# A minibinder interface on an Enterobacter NTF2 family protein

The target is a nuclear transport factor 2 (NTF2) family protein from Enterobacter, possibly a single domain of it. Its site centres on a strand that pairs with the first strand of a 64-residue minibinder. A nearby target helix also meets that binder strand, while the binder's helices lie against the target's sheet.

Target sequence: MIDEIINQFVDYYSEISIRPPHFLDGIYHPDVILTDPFGCYHGLSELKKSLSSLVLKINVRYLLIDEPLINDSSFAITWTLYWSHSLLTLNKVEELNGCTHAYIYNGKVISQVNYYDLGELLYEKIPVLSFAIKKIKKQQNRKP

Starting binder sequence: MPEEDELVLSVKARRRDGRRSIRVSMKDGEQFQAFLDDPEEVRRLLHMEPWELAMALEAIQRRQ

Structure prediction before any mutation:
Amino acid sequence: MIDEIINQFVDYYSEISIRPPHFLDGIYHPDVILTDPFGCYHGLSELKKSLSSLVLKINVRYLLIDEPLINDSSFAITWTLYWSHSLLTLNKVEELNGCTHAYIYNGKVISQVNYYDLGELLYEKIPVLSFAIKKIKKQQNRKP
Amino acid sequence: MPEEDELVLSVKARRRDGRRSIRVSMKDGEQFQAFLDDPEEVRRLLHMEPWELAMALEAIQRRQ
Repeated sequence: MIDEIINQFVDYYSEISIRPPHFLDGIYHPDVILTDPFGCYHGLSELKKSLSSLVLKINVRYLLIDEPLINDSSFAITWTLYWSHSLLTLNKVEELNGCTHAYIYNGKVISQVNYYDLGELLYEKIPVLSFAIKKIKKQQNRKP
Repeated sequence: MPEEDELVLSVKARRRDGRRSIRVSMKDGEQFQAFLDDPEEVRRLLHMEPWELAMALEAIQRRQ
């Protein structure tokens, strides 16, 4: 039932900081494709490696998860990640808003896309890049 | 203190039907939960260390 897999998905990610990767076996189809701003991960094995390594080893403090929007075989969830990093945030808790859209096949997630601003996570934390990004964003907001 | 944060097992935070809930589960089996209408209060709570959050929720739960 789609509601049960969505509940398992939400429960896992609500407690991602303490849940071991093998819990993903109950959530994801072995052939899952997960896409995020960093790239695309093919298969559950590759997905587990990406989650366990966490590219920058960020400290996931809390994840605030909104009520899922559910269709016949898909769902979307908006969320807010509360996170810190010794270098990127100087151990201050910061927020990252995002959205996840997923498709379910045979009671398992088969396709997932995570949408969030990679600049907010990485590039805006590096002083030279932060200045350039802010200038670009201001130019896009200029009145004609 | 980091030692006190080790007493926290997990935190679940959800928004449903315009309401927000935060639940802290302790390793000894205790749970503290609050339902919050003010988004800024939720933000303040979710910036706390885990042990501080647990104590804040316990106090809020007593009033609810």

All structures and effects on binding here are computed predictions, not measurements. Each mutant is built on and compared with the reference, meaning the best design so far.

## The paired strand and the second helix

A13M replaces binder Ala13, which rests against target Leu64 and shares a backbone hydrogen bond with target Ile65. Bearing this substitution, the binder is predicted to bind far less strongly. It has no reliable placement on the target, possibly because a long side chain lacks room where the backbones come so close.

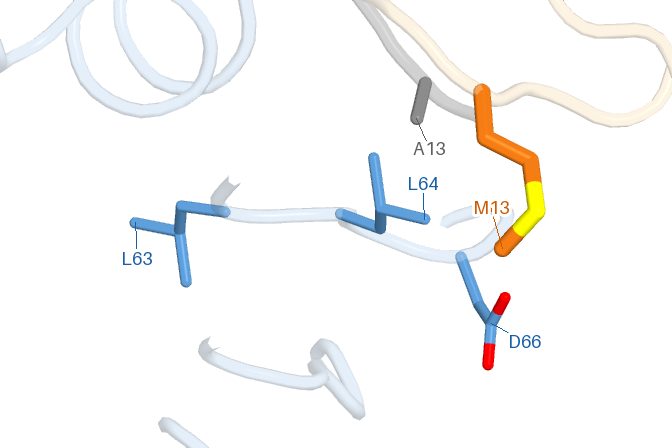
A13M beside target Leu63, Leu64 and Asp66, with the old side chain gray, the new one orange and target residues blue. Each close-up shows one of several predicted models, with close polar atoms joined by dashes; the text goes by what most predictions agree on, which may be fewer bonds.

H47W and M48I come together. Binder His47 touches target Tyr82 and Val93 and hydrogen-bonds to Glu95, while the backbone of binder Met48 bonds to target Arg61 and Tyr62. The pair is expected to render the binder far less potent than the reference. No dependable complex emerges. Tryptophan may be too bulky, or isoleucine may strain the loop, but their effects cannot be separated.

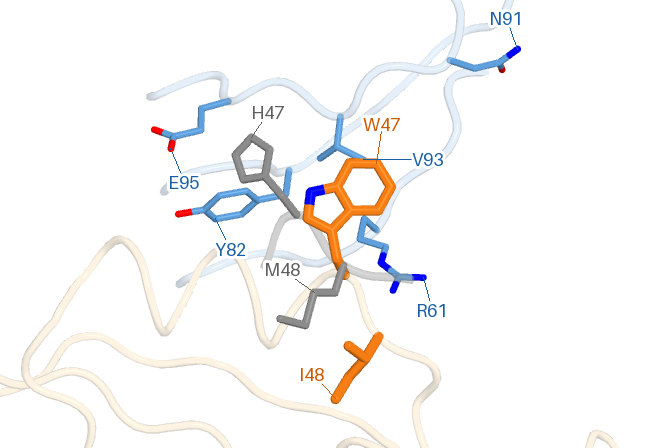
H47W and M48I with target Arg61, Tyr82, Asn91, Val93 and Glu95.

R14M and V42Y change binder Arg14, which lies against target Val10, and binder Val42, a second-helix residue that grazes target Leu64. Once they are introduced, the modelled interaction weakens sharply. The binder's position becomes uncertain, so contacts cannot show which mutation is responsible.

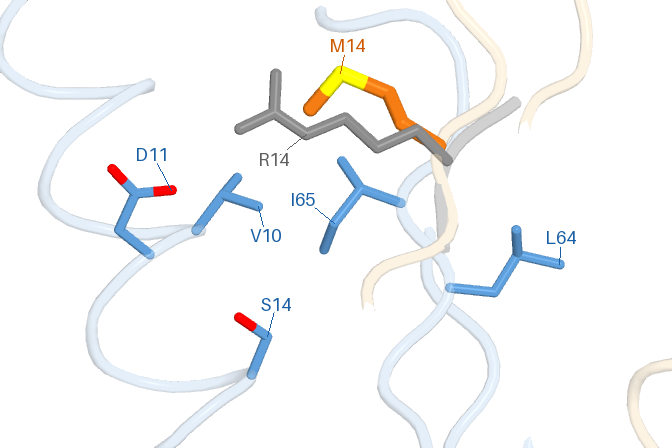
R14M with target Val10, Asp11, Ser14, Leu64 and Ile65.

R14W changes only binder Arg14, the strand residue next to target Val10. After R14W, the binder is predicted to hold the target more tightly than the reference does. Tryptophan keeps the contact with target Val10 and adds Ile65, suggesting that its broad ring covers more nonpolar surface. R14W is carried forward.

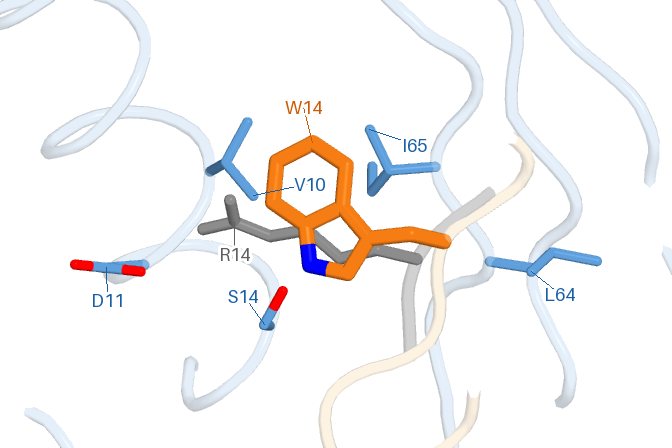
R14W with target Val10, Asp11, Ser14, Leu64 and Ile65.

R43Y replaces binder Arg43, which extends from the second helix to lie against target Glu95 in a salt bridge. With this substitution, the binder is computed to bind far less strongly. Its placement is unresolved, but a plausible cause is that neutral tyrosine cannot supply the charge that pairs with the glutamate.

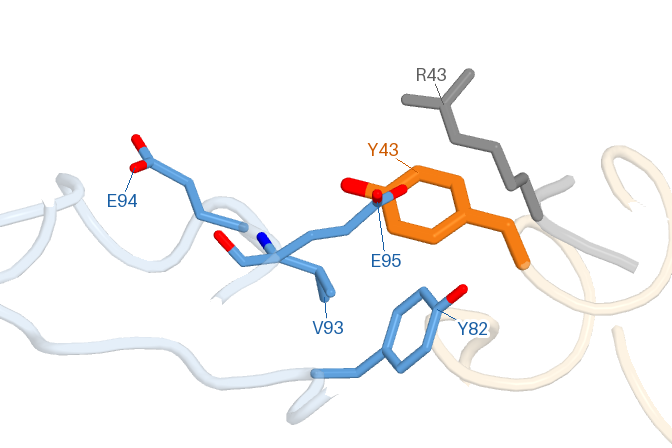
R43Y laid onto the reference pose, with target Tyr82, Val93, Glu94 and Glu95.

A13V and D17R alter binder Ala13, beside target Leu64 and Ile65, and binder Asp17, a loop residue near the like charge of target Glu67. By prediction, they render the binder much less potent. Valine still touches target Leu64 but loses the backbone bond to Ile65, and arginine only brushes target Glu67. Binder Arg15 also loses its backbone bond to target Glu67, and binder Ser10 separates from target Glu15. This pattern suggests that branched valine disturbs the strand pairing, although D17R may contribute.

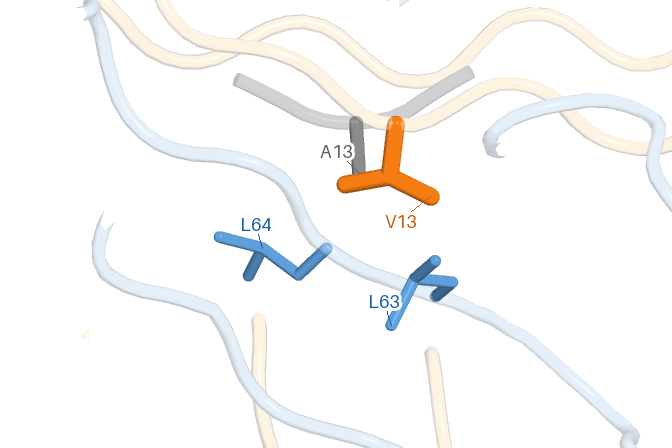
A13V with target Leu63 and Leu64.

H47N shortens binder His47, the neighbour of target Tyr82, Val93 and Glu95. Once it is introduced, the predicted interaction weakens. Asparagine retains only the contact with target Val93. It can form hydrogen bonds, but here it probably lacks the reach to meet the glutamate or cover the tyrosine.

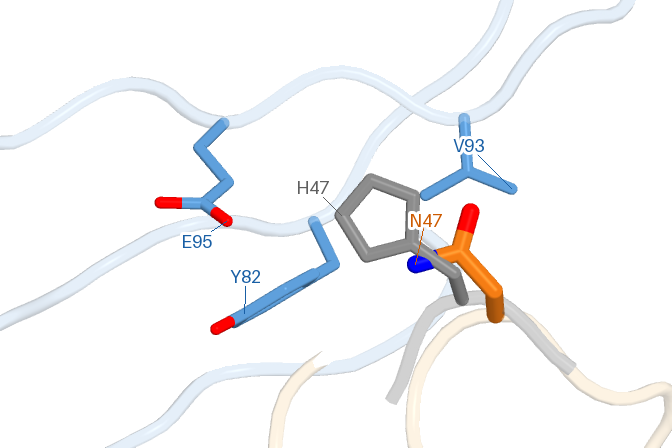
H47N with target Tyr82, Val93 and Glu95.

## Along the first strand and into its loop

L9H replaces binder Leu9, which sits against target Ile18. After L9H, the binder is expected to hold on about as tightly as the reference, which stays unchanged. Histidine touches the same isoleucine, so this contact does not seem to require a purely hydrocarbon side chain.

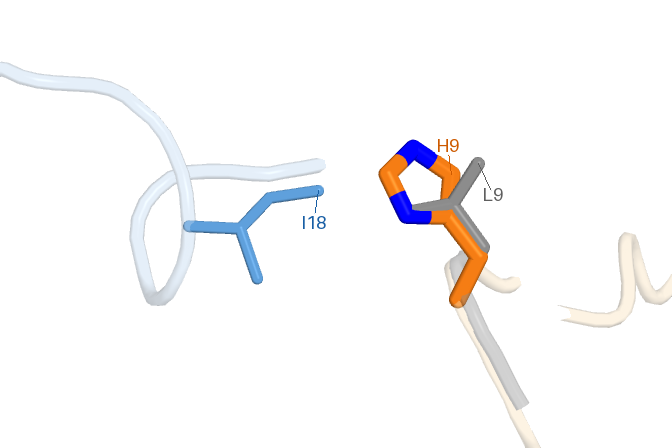
L9H with target Ile18.

L9F and A13I enlarge binder Leu9, next to target Ile18, and binder Ala13, next to target Leu64 and Ile65. Bearing both, the binder is predicted to bind far less strongly. Phenylalanine keeps target Ile18, and the new isoleucine touches target Tyr62 and Leu64. Binder Ser10, Lys12 and Arg20 gain contacts with target Ile18, Glu15 and Leu64, respectively. However, binder positions 13 and 15 lose their backbone bonds to target Ile65, and binder Ser10 lets go of target Glu15. Extra side-chain contact apparently cannot make up for disrupted strand pairing.

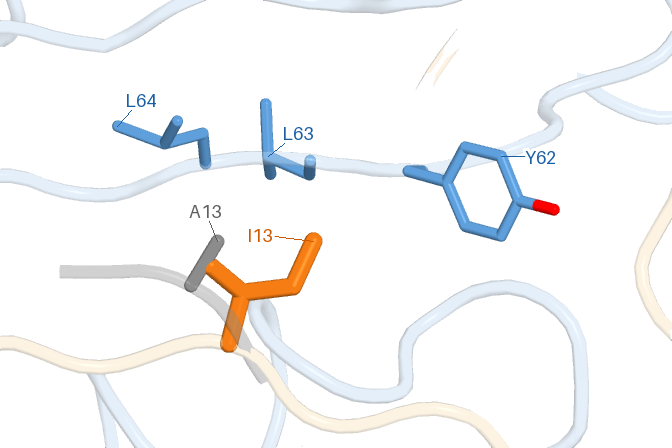
A13I with target Tyr62, Leu63 and Leu64.

D17Q and L57I change binder Asp17, near target Glu67, and binder Leu57, a third-helix residue with no lasting target contact. Together they are predicted to render the binder more potent. Glutamine only skims target Glu67, the isoleucine makes no consistent contact, and binder Lys12 gains packing and a salt bridge with target Glu15. Relief of charge repulsion is a reasonable explanation, though neither mutation is tested alone. Both are carried forward.

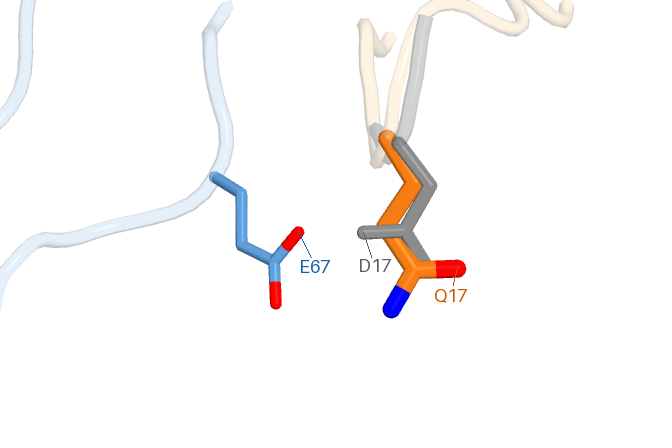
D17Q with target Glu67.

## Around target Arg61 and Tyr62

E49D and L53D alter binder Glu49, a loop residue salt-bridged to target Arg61, and binder Leu53, which leans from the third helix onto target Tyr62. Once they are introduced, the computed interaction weakens greatly, and no trustworthy arrangement remains. The shorter acid may reach the arginine poorly, and a charge is probably a poor substitute for leucine against an aromatic ring. Either could account for the loss.

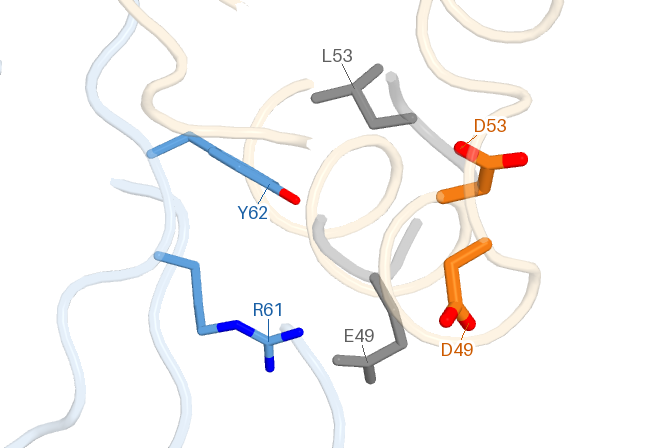
E49D and L53D laid onto the reference pose, with target Arg61 and Tyr62.

E49F changes only binder Glu49, the partner of target Arg61. After E49F, the binder is modelled as holding on far more loosely than the reference. It cannot be placed with confidence. Phenylalanine cannot form a salt bridge, which suggests that this charge pair helps anchor the loop.

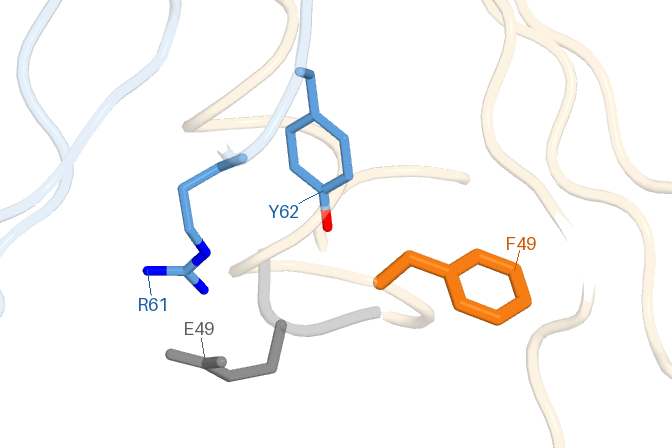
E49F laid onto the reference pose, with target Arg61 and Tyr62.

## The central strand and the patch at target Tyr82

W14R and R15I change adjacent strand positions. In the current reference, binder Trp14 only grazes target Leu64 and Ile65. Binder Arg15 forms a salt bridge with target Asp66 and backbone bonds with Ile65 and Glu67. Bearing both substitutions, the binder is predicted to bind more strongly.

The restored binder Arg14 lies against target Val10 and Ile65, forms a salt bridge with Asp11 and hydrogen-bonds to Ser14. Binder Ile15 keeps the backbone bonds and touches target Leu64 and Asp66. Isoleucine favors strand geometry and may help the arginine make contacts it lacks in the starting design. Both mutations enter the reference.

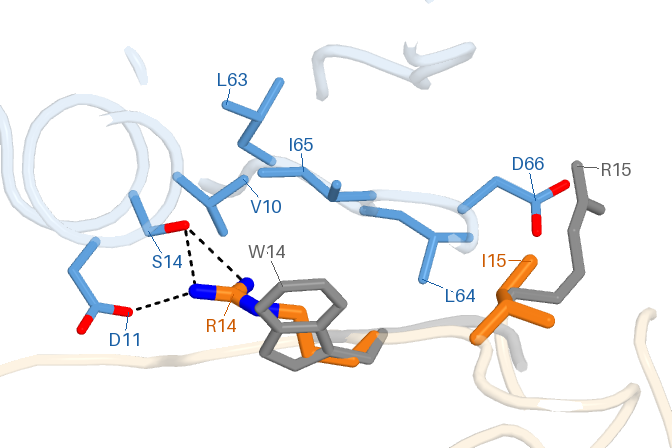
R15I and W14R with target Val10, Asp11, Ser14 and Leu63 through Asp66.

R16K and H47R replace binder Arg16, now only lightly touching target Asn7, Glu67 and Pro68, and binder His47, which meets target Tyr82, Val93 and Glu95. They are expected to leave the binder about equally potent, and are not kept. Lysine brushes target Glu67, while arginine touches target Val93 and forms a salt bridge with Glu95. That charge pair may offset the lost tyrosine contact, which the earlier asparagine could not do.

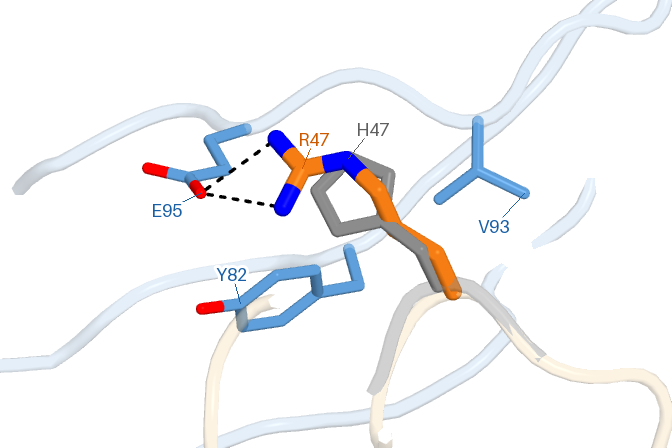
H47R with target Tyr82, Val93 and Glu95.

A13L and L46V change binder Ala13, against target Leu64 and bonded to Ile65, and binder Leu46, which covers target Tyr62, Leu64 and Tyr82 from the second helix. Once they are introduced, the predicted interaction becomes far weaker. Leucine keeps alanine's contacts and adds target Tyr62, and the backbone of binder Met48 gains a bond to target Arg61. But valine no longer reaches target Leu64, and binder His47 loses its contact with target Tyr82 and its bond to Glu95. The combined size changes may unseat the second helix.

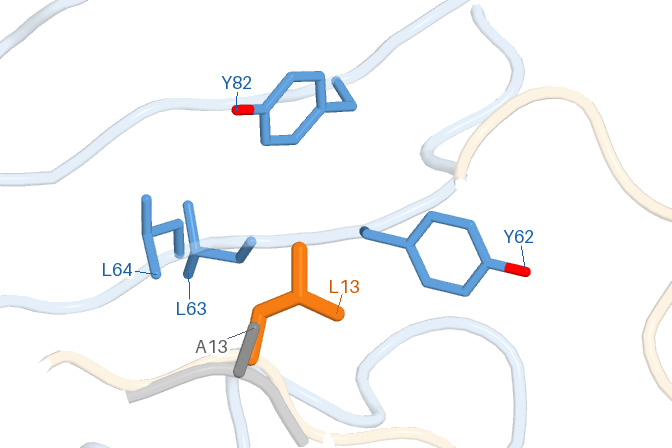
A13L with target Tyr62, Leu63, Leu64 and Tyr82.

R14S and I15E replace binder Arg14, which engages target Val10, Asp11, Ser14 and Ile65, and binder Ile15, which rests on target Leu64 and Asp66. After these mutations, the binder is predicted to hold on more loosely. Serine scarcely reaches target Leu64 and Ile65. Glutamate preserves the backbone bonds but brings a negative charge beside target Asp66. Binder Lys12 also loses its salt bridge to target Glu15, although it gains contact with target Ser14, as binder His47 does with target Glu95. Lost arginine contacts and charge repulsion may both contribute.

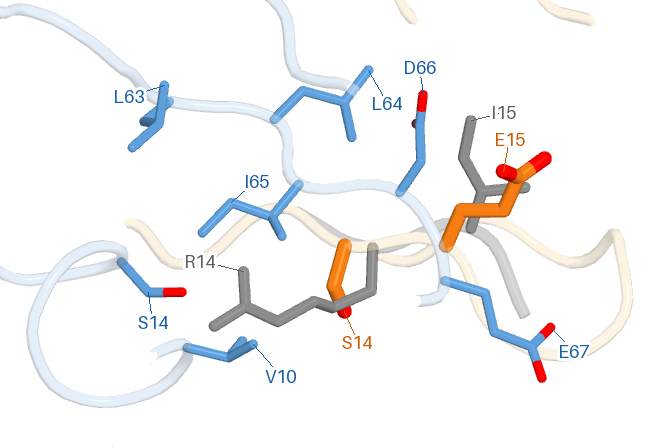
I15E and R14S with target Val10, Ser14 and Leu63 through Glu67.

R14Y and Q17Y change binder Arg14, with its contacts to the target helix and Ile65, and binder Gln17, whose backbone now bonds to target Glu67. Bearing the tyrosines, the binder is computed to bind less strongly. Binder Tyr17 retains the backbone bond, whereas binder Tyr14 makes only glancing contact with target Leu64 and Ile65. Losing the arginine's interactions seems the likelier cause, though this mutant does not isolate it.

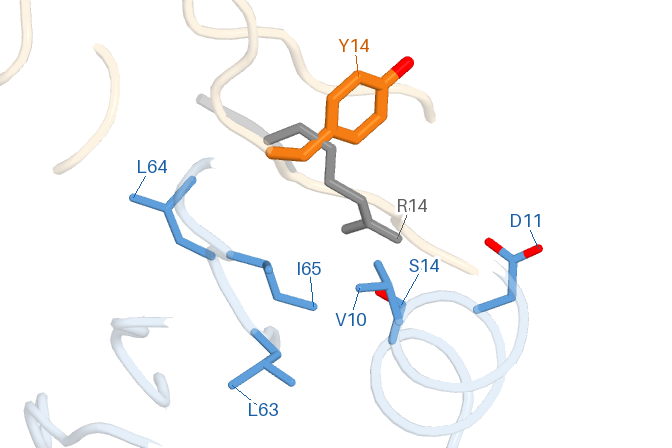
R14Y with target Val10, Asp11, Ser14, Leu63, Leu64 and Ile65.

A13Q and R43P replace binder Ala13, beside target Leu64 and Ile65, and binder Arg43, salt-bridged to target Glu95. They are predicted to render the binder far less potent, and no convincing complex forms. Glutamine may crowd the paired strands, while proline removes the charge and may distort the second helix.

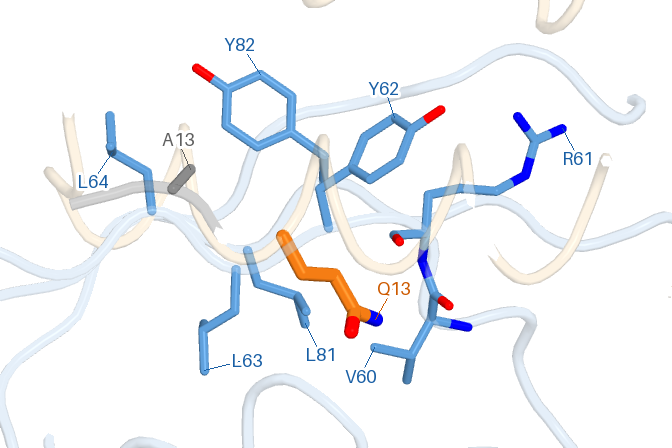
A13Q laid onto the reference pose, with target Val60 through Leu64, Leu81 and Tyr82.

## The whole interface

The best design is the reference established by W14R and R15I. It differs from the start by R15I, D17Q and L57I, and is predicted to bind far more strongly, with a confidently modelled interface.

Final binder sequence: MPEEDELVLSVKARIRQGRRSIRVSMKDGEQFQAFLDDPEEVRRLLHMEPWELAMAIEAIQRRQ

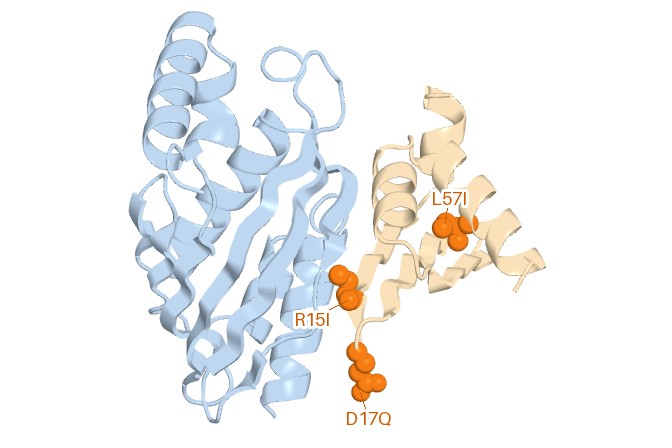
The final complex, with the target pale blue, the binder pale orange and side chains that differ from the start as orange spheres.

The predictions favor a binder whose strand pairs closely with the backbone of target Ile65 and Glu67. Binder position 13 is best left as alanine: every mutant with a larger residue there fares far worse, although only methionine is tested alone. Arginine at binder position 14 with isoleucine at 15 is the preferred combination, even though tryptophan beats arginine at 14 in the starting background. Acidic side chains at binder positions 15 and 17 appear best avoided beside target Asp66 and Glu67, on evidence from paired mutations.

Around the strand, the favored design matches charges, with binder Lys12 facing target Asp11 and Glu15, binder Arg43 facing target Glu95, and binder Glu49 facing target Arg61. Aromatic replacements at binder positions 43 and 49 are predicted to be very costly. Binder Leu46 and Leu53 provide nonpolar cover for target Tyr62, while binder position 9 accepts leucine or histidine. Binder position 47 appears to want a polar side chain long enough to reach target Glu95, such as histidine or arginine.